User: The target is Protease synthase and sporulation protein PAI 2.

Target sequence: MRHTPRYLMTDVDEVKRLIRHNPWATFVSPASTGLVASHYPALLEEGEEGIVIASHFGRPDEQLHELGAHEILVIIQGPHDYVSPSLYEPGDLVPTWNHLTAHLYGIPEVLGEEENYAMLSRLTDHFEAHRPEGRSLSEDEAGTRRAAKGTVGLRMRVTRFDARAKLSQNKSPEVRETIARRFDETNALLAEEMRRLGG

Starting minibinder: SNPGGRMTPEEKERMLNAFEAVLDQIDANYRRKVAANGGRARPDDAEAYAQRYDSLFAHLMDLLAGETSLAEAEAILAEFRQ

Here is the predicted structure of the unmutated complex.
């Protein structure tokens, strides 16, 4: 059920934060065959005005999506869970789902082969940075360039978004903390989001 | 070929180039079908393309990792060139 402005996330910095923390995204394209969906990391390009994301598609998904020819939907799904009314005060019986979700829209720019490889190197470095035995594509440039031919890089400026955080904002501070405490062991990321916005 | 199935560096380079040429052909064939259909992809064509491309690229990754003998690589190429 769509509800009031209370749940809308209109602050660009909050949407950027959601992208940073939830990199595994869904890409949906209105291809000539119908709707096509794929799942890939989406990384926020820092230092940009507005929201710019980068990713890479495994071939042949770029052809199946007709990448670059259409406005697409990129879905960022943050923490989410069912909220039982048993956590509310007596008499309040409406179950719901807490969630953070962003729908990002834009027309992707398809990257050339050299720019794609540079982006893949940055992506690898990003996820390897905190590993004691982290690796780099530069350790075998010839081999990794061959593997990279199986990918197509993209960059997308987000021209519009519809983002929502439904985190029990309509409940008393006491009920919100009860709900967050229940999630501490089963969905800690959702509990953290509830406390961050609840403050 | 070497006992144990490993290629020489020169054989590996030749096979990698051959796999890449066939991947390019798979792409070109699909684009021709889309162009012949007024720029619109048919679902059956898209599905066949995806399956064929994904299968050969998976073989290319095995070859790159050193997991493919020369005889295996040649058999794969023969299959995908049909």
């Amino acid at each position: 059920m769509r509800h009031t402005p209370r749940y809308l996330m209109t602050d660009v910095d909050e949407v950027k934060r959601l992208i940073r923390h939830n990199p595994w995204a869904t890409f949906v394209s209105p291809a000539s065959t119908g709707l096509v969906a794929s799942h890939y990391p989406a990384l926020l390009e820092e230092g940009e005005e507005g929201i710019v994301i980068a990713s890479h598609f495994g071939r042949p998904d770029e052809q199946l999506h007709e990448l670059g020819a259409h406005e697409i939907l990129v879905i960022i799904q943050g923490p989410h869970d069912y909220v039982s009314p048993s956590l509310y005060e007596p008499g309040d019986l409406v179950p719901t789902w807490n969630h953070l979700t962003a729908h990002l829209y834009g027309i992707p720019e398809v990257l050339g082969e050299e720019e794609n490889y540079a982006m893949l190197s940055r992506l690898t470095d990003h996820f390897e940075a905190h590993r004691p035995e982290g690796r780099s594509l530069s350790e075998d440039e010839a081999g990794t360039r061959r593997a990279a031919k199986g990918t197509v890089g993209l960059r997308m400026r987000v021209t519009r978004f519809d983002a929502r955080a439904k985190l029990s904002q309509n409940k008393s501070p006491e009920v919100r903390e009860t709900i967050a405490r229940r999630f501490d062991e089963t969905n800690a990321l959702l509990a953290e989001e509830m406390r961050r916005l609840g403050g | 070929s070497n006992p144990g199935g490993r290629m020489t560096p020169e054989e590996k380079e030749r096979m990698l180039n051959a796999f890449e040429a066939v991947l390019d052909q798979i792409d070109a064939n699909y684009r021709r079908k889309v162009a012949a259909n007024g720029g619109r992809a048919r679902p059956d064509d898209a599905e066949a393309y995806a399956q064929r491309y994904d299968s050969l690229f998976a073989h290319l990754m095995d070859l790159l990792a050193g997991e493919t003998s020369l005889a295996e690589a040649e058999a794969i190429l023969a299959e995908f060139r049909q």

Model: Every structure and binding verdict here comes from a prediction of the interface, not from measurement.

User: The first round makes two replacements in the binder, Y30F and Y53E. Tyr30 grazes target Gln63 and Leu64, while Tyr53 rests against target Arg59 and Pro60. What happens?

Model: Computed binding goes down sharply, and the starting design remains the current lead. The model cannot place this variant on the target with confidence, so there are no new contacts to read. Trading an aromatic ring for a carboxylate at 53 plausibly removes important packing, though the hydroxyl lost at 30 may also matter.

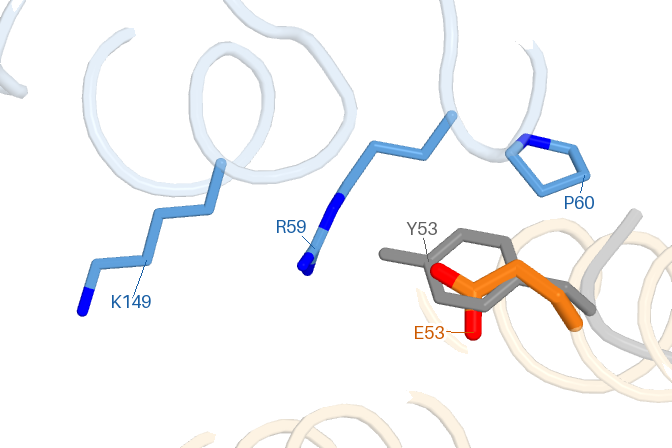
Binder replacement Y53E, with the old side chain in gray, the new one in orange, and target Arg59, Pro60 and Lys149 in blue. Here and below, any dashes link polar atoms that lie close in one sampled model; the text counts only contacts that most of the models share.

User: What about D27E with F57E? Binder Asp27 forms a salt bridge with target Arg59, and Phe57 lies against target Gly150.

Model: Predicted binding is essentially unchanged, and neither replacement is kept. Glu27 preserves the salt bridge and reaches target Gln63, but also approaches the like charge of target Glu62. Glu57 only brushes target Arg59, while binder Met61 and Leu64 lose contact with target Ala147 and Gly143, respectively. The contacts don't explain why these losses cost so little.

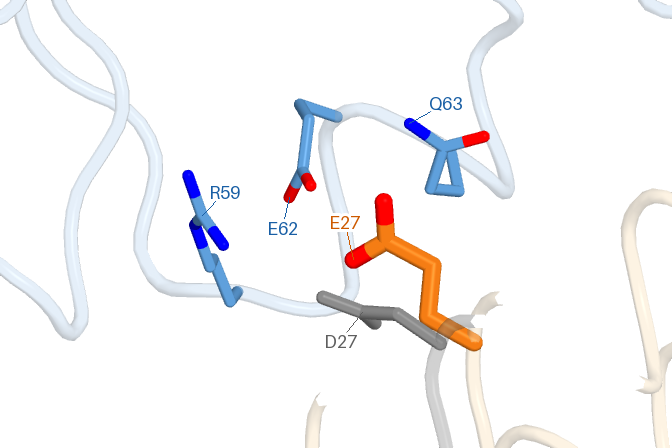
Binder replacement D27E beside target Arg59, Glu62 and Gln63.

User: Suppose the binder's Tyr53, which sits on target Arg59 and Pro60, takes the replacement Y53W.

Model: The modelled interaction gets stronger, making this the current lead. Trp53 touches the same residues. Its larger ring system probably covers the proline ring and the arginine side chain more fully, as both are good partners for an aromatic face.

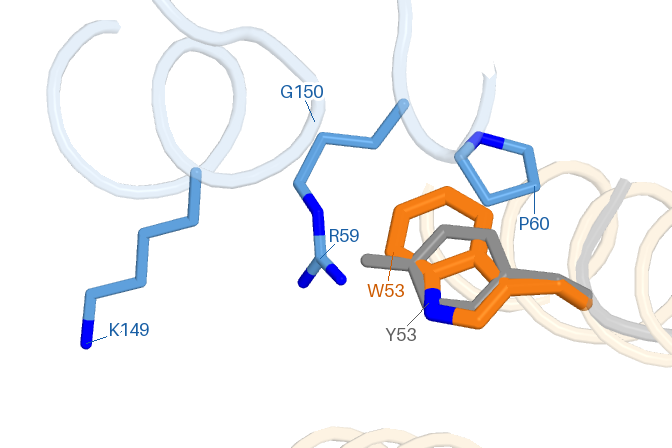
Binder replacement Y53W with target Arg59, Pro60, Lys149 and Gly150.

User: In the binder's first helix, Glu20 forms salt bridges with target Arg146 and Lys149 and also lies along that lysine. How does E20D fare?

Model: It underperforms in silico, so Glu20 stays. Asp20 retains both salt bridges but no longer packs against the lysine. Aspartate is one methylene shorter, which suggests that reach and side-chain contact count here as well as charge.

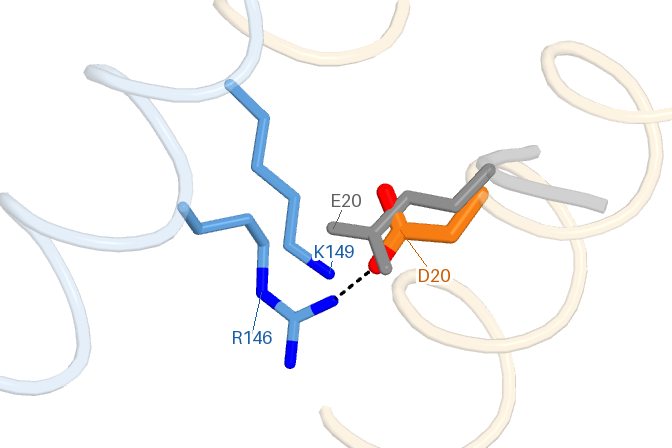
Binder replacement E20D with target Arg146 and Lys149.

User: The next round pairs F57W with L60Y in the binder's second helix. In the current lead, Phe57 contacts target Ala147 and Gly150, and Leu60 has no lasting contact with the target.

Model: Predicted binding is greatly improved, and both replacements join the current lead. Trp57 spans target Ala147, Lys149 and Gly150, while Tyr60 settles against target Arg146. Binder Leu64 trades target Gly143 for Ala147, and binder Glu20 loses its salt bridge to target Lys149. Alanine and glycine leave an open patch on the target helix that probably suits a broad ring, although this round cannot divide the credit between the replacements.

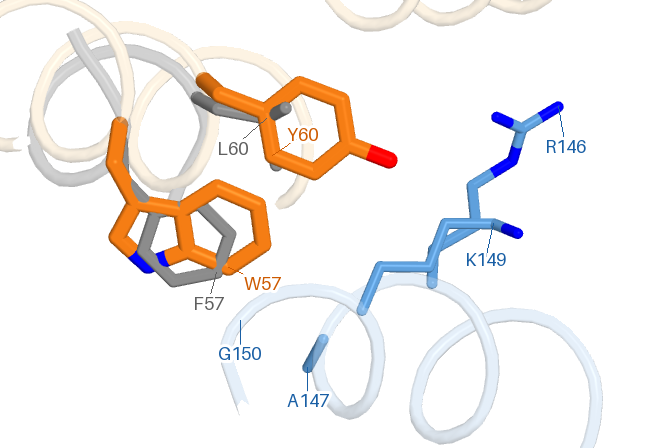
Binder replacements F57W and L60Y with target Arg146, Ala147, Lys149 and Gly150.

User: Binder Tyr49 hydrogen-bonds to target Arg59 and nestles against target Pro60, Gln63 and Leu64. What does Y49W do?

Model: The design is far less likely to bind, by the model, and Tyr49 is retained. Trp49 keeps the packing partners but lacks the hydrogen bond, and binder Trp53 comes off target Pro60. The site seems to need tyrosine's hydroxyl, and the bulkier ring may also disturb its neighbour one helical turn away.

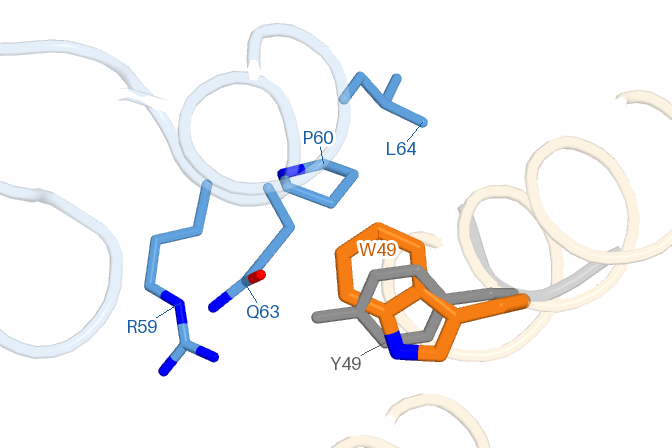
Binder replacement Y49W among target Arg59, Pro60, Gln63 and Leu64.

User: And E74Q? Glu74, in the binder's third helix, makes no consistent contact with the target.

Model: Computed binding stays about level, and the current lead stands. Gln74 doesn't engage the target either, so the charge removed is probably too remote to matter.

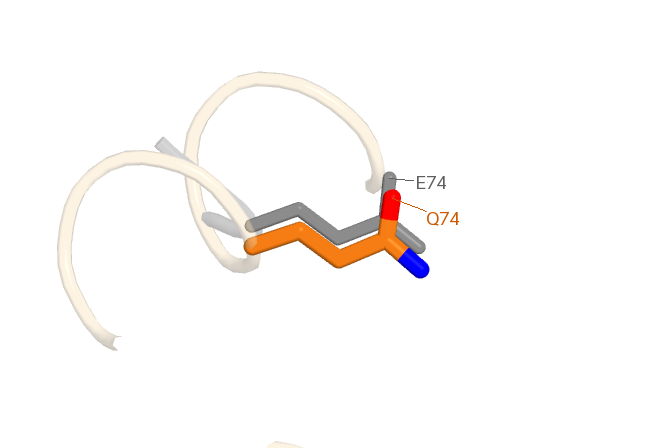
Binder replacement E74Q, with no target residue near enough to draw.

User: E13D shortens the binder's Glu13, which forms a salt bridge with target Arg146. What is the result?

Model: The variant performs about the same in silico and is not adopted. Asp13 makes the same salt bridge. Unlike binder position 20, this one appears to supply mainly a charge, which either acid can deliver.

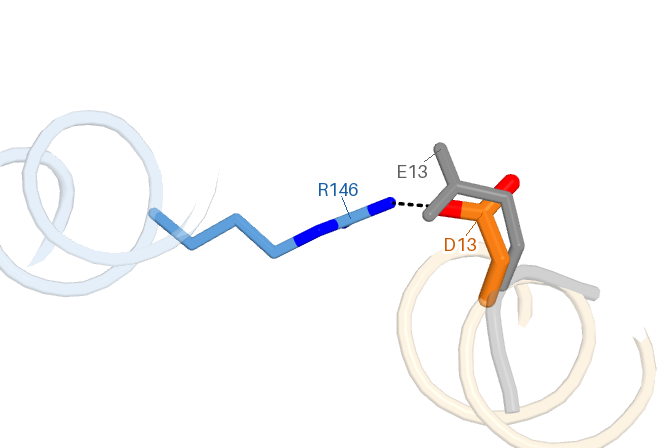
Binder replacement E13D next to target Arg146.

User: Now Y30L comes with Y49N. Binder Tyr30 lightly touches target Gln63, and Tyr49 has its hydrogen bond to target Arg59 and its packing against target Pro60, Gln63 and Leu64.

Model: The modelled interaction gets much weaker, and both are discarded. No reliable bound arrangement emerges. Asparagine has neither tyrosine's ring nor its reach, so position 49 is the likelier cause, given its sensitivity to Y49W. Still, both variants that alter Tyr30 lack a dependable pose, so a supporting role for that residue is possible.

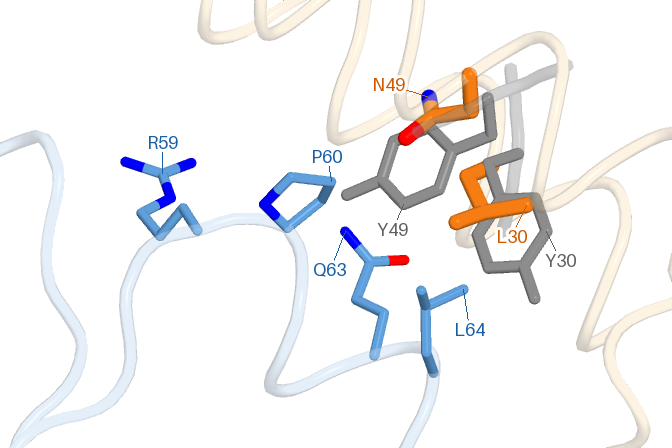
Binder replacements Y49N and Y30L with target Arg59, Pro60, Gln63 and Leu64.

User: How about A41T plus W57Y? Ala41, in a binder loop, makes a backbone hydrogen bond to target Ser32, and Trp57 covers target Ala147, Lys149 and Gly150.

Model: Predicted binding is greatly reduced, so the current lead holds. Thr41 keeps the backbone bond, touches target Thr33 and hydrogen-bonds to target Glu66. Tyr57 hydrogen-bonds to the backbone of target Ala147 but packs only against Gly150. The added polar contacts may be poor compensation for tryptophan's broad coverage, though the branched threonine could carry its own cost.

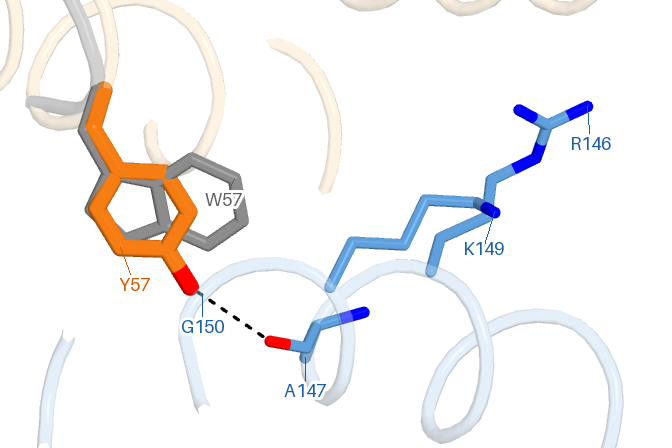
Binder replacement W57Y with target Arg146, Ala147, Lys149 and Gly150.

User: W53Y with W57F restores two starting residues. Binder Trp53 lies on target Arg59 and Pro60, and Trp57 on target Ala147, Lys149 and Gly150. Where does that leave the design?

Model: Computed binding goes down, and both tryptophans stay. Tyr53 keeps its packing partners and adds a hydrogen bond to target Arg59, but Phe57 reaches only target Gly150. Smaller rings presumably bury less surface, in line with the earlier round on Y53W alone.

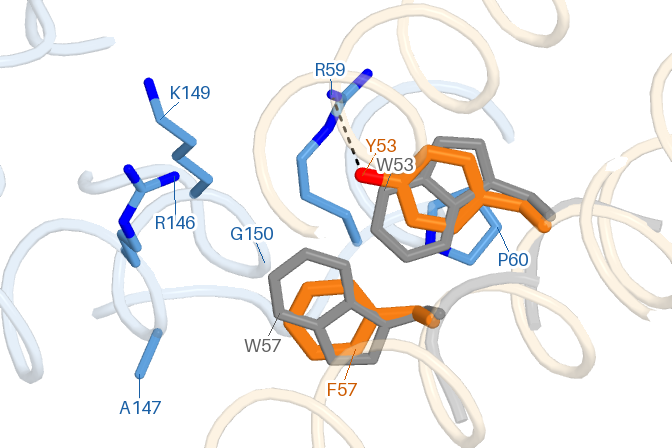
Binder replacements W53Y and W57F with target Arg59, Pro60, Ala147, Lys149 and Gly150.

User: Binder Ala50 just skims target Pro60 and Leu64. What comes of A50S?

Model: The modelled interaction hardly changes, and Ala50 is kept. Ser50 skims the same residues, suggesting that there is room for a small hydroxyl but little for it to gain.

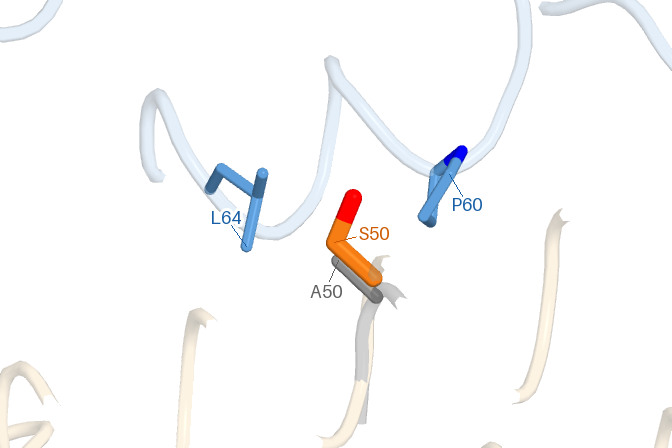
Binder replacement A50S near target Pro60 and Leu64.

User: Another round combines D54S and E67K. Binder Asp54 makes glancing contact with target Arg59 and Pro60, while Glu67, in a binder loop, has no stable target partner.

Model: This pair outperforms the current lead in silico, and both replacements are carried forward. Ser54 only grazes target Pro60, and Lys67 finds no regular partner, so direct contacts don't explain the gain. Both make the binder less negative, which might help overall electrostatics, but neither is tested alone.

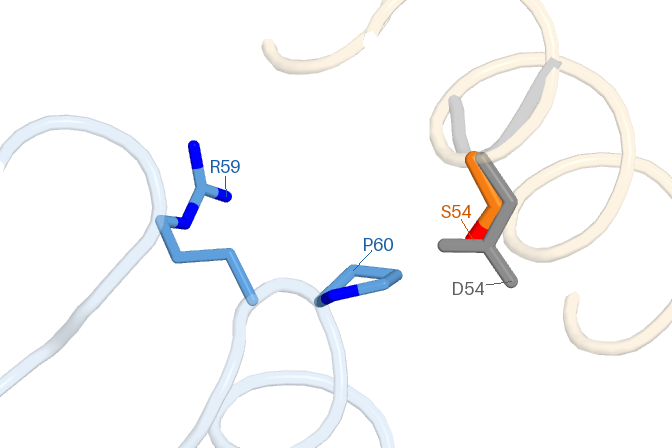
Binder replacement D54S with target Arg59 and Pro60.

User: What does E13D do in this new current lead, where binder Glu13 still pairs with target Arg146?

Model: Predicted binding is again about unchanged, so Glu13 remains. Asp13 holds the salt bridge, which supports the idea that length matters little here.

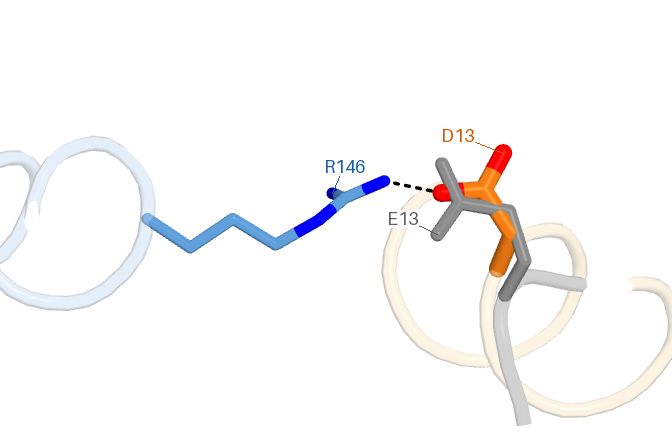
Binder replacement E13D and target Arg146.

User: Next is A41I, at the binder alanine whose backbone bonds to target Ser32.

Model: By the model, this variant is less likely to bind, and it is dropped. Ile41 keeps the bond and adds packing against target Thr33 and Glu66, but binder Ala50 loses contact with target Leu64. A branched side chain may shift how the binder sits, which would also fit the round containing A41T.

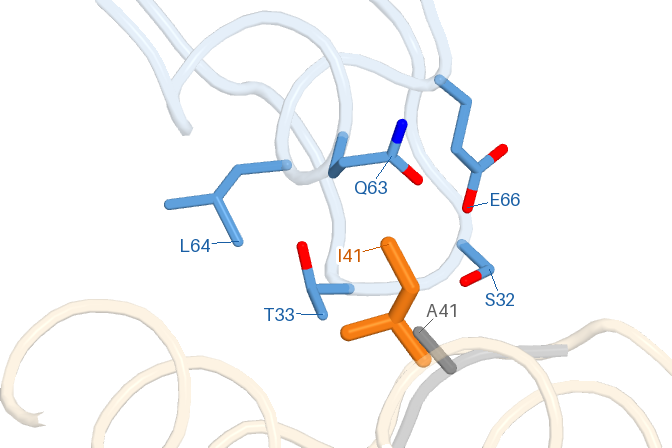
Binder replacement A41I with target Ser32, Thr33, Leu64 and Glu66.

User: What if E13D and E74Q come together? Binder Glu13 has its salt bridge to target Arg146, and Glu74 sits clear of the target.

Model: Computed binding barely moves, and neither is taken up. Asp13 maintains the bridge and Gln74 stays out of contact, as each does separately. Binder Ala50 loses its packing against target Leu64 here too, so that loss alone is unlikely to explain the A41I result.

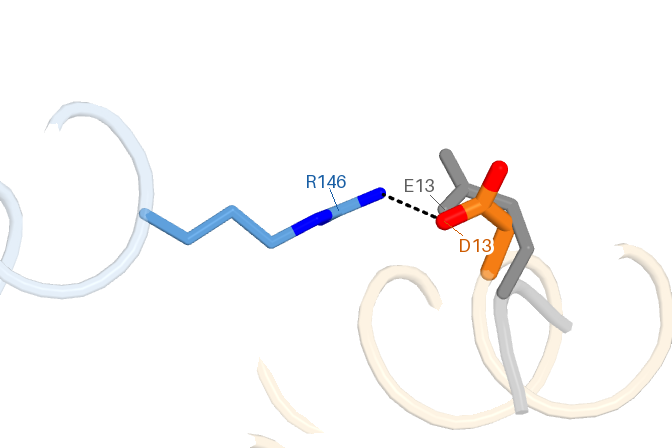
Binder replacement E13D shown with target Arg146.

User: Consider L16A with L64F. Binder Leu16 leans on target Arg146, and binder Leu64 on target Arg146 and Ala147.

Model: The modelled interaction gets weaker, so both leucines stay. Ala16 no longer holds contact with the target, and Phe64 touches only target Arg146. That arginine also loses its salt bridge with binder Glu13 and its hydrogen bond with binder Asn17. The leucines may hold its flexible side chain in position for those polar partners, though either replacement could be responsible.

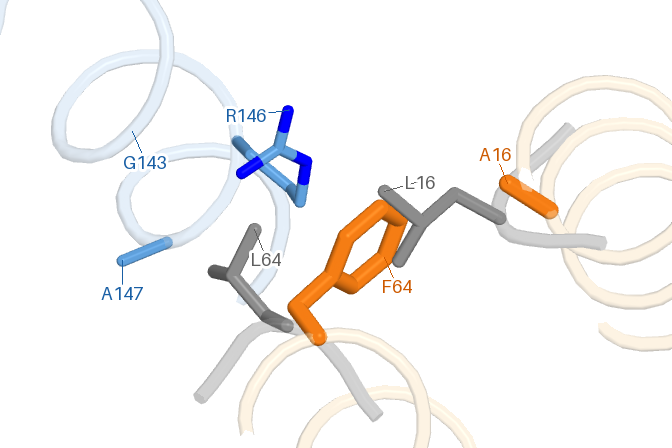
Binder replacements L64F and L16A with target Gly143, Arg146 and Ala147.

User: Which design comes out best overall?

Model: The one carrying Y53W, D54S, F57W, L60Y and E67K, whose predicted binding is greatly improved over the start and whose interface is modelled with confidence.

Final sequence: SNPGGRMTPEEKERMLNAFEAVLDQIDANYRRKVAANGGRARPDDAEAYAQRWSSLWAHYMDLLAGKTSLAEAEAILAEFRQ

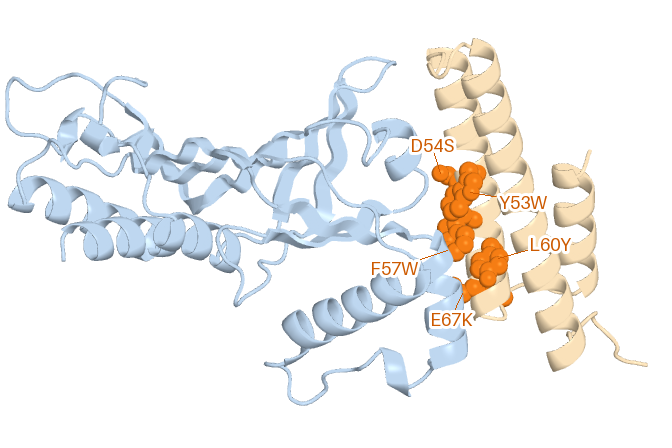
The whole final complex, with the target in pale blue, the binder in pale orange and the side chains that differ from the start as orange spheres.

User: What does this target want from a binder?

Model: The predictions favor an aromatic face on the binder's second helix. Tyr49 offers a hydrogen bond to target Arg59 and a ring against target Pro60 and Gln63. Trp53 covers target Arg59 and Pro60, and Trp57 spreads over target Ala147, Lys149 and Gly150.

They also favor surrounding target Arg146, with packing from binder Leu16, Tyr60 and Leu64 and polar contacts from binder Glu13, Asn17 and Glu20. Either acid serves at binder position 13, whereas 20 prefers the longer glutamate. Binder Asp27 pairs with target Arg59, and a small Ala41 suits the binder loop that meets target Ser32. Binder Ser54 and Lys67 are favored as a pair, for unclear reasons.

The changes to avoid in the binder, by the model, are replacing Tyr49, shrinking the tryptophans, shortening Glu20, adding branched bulk at 41 and making L16A and L64F together. An extra hydrogen bond or contact does not reliably raise predicted binding when existing packing is lost along with it.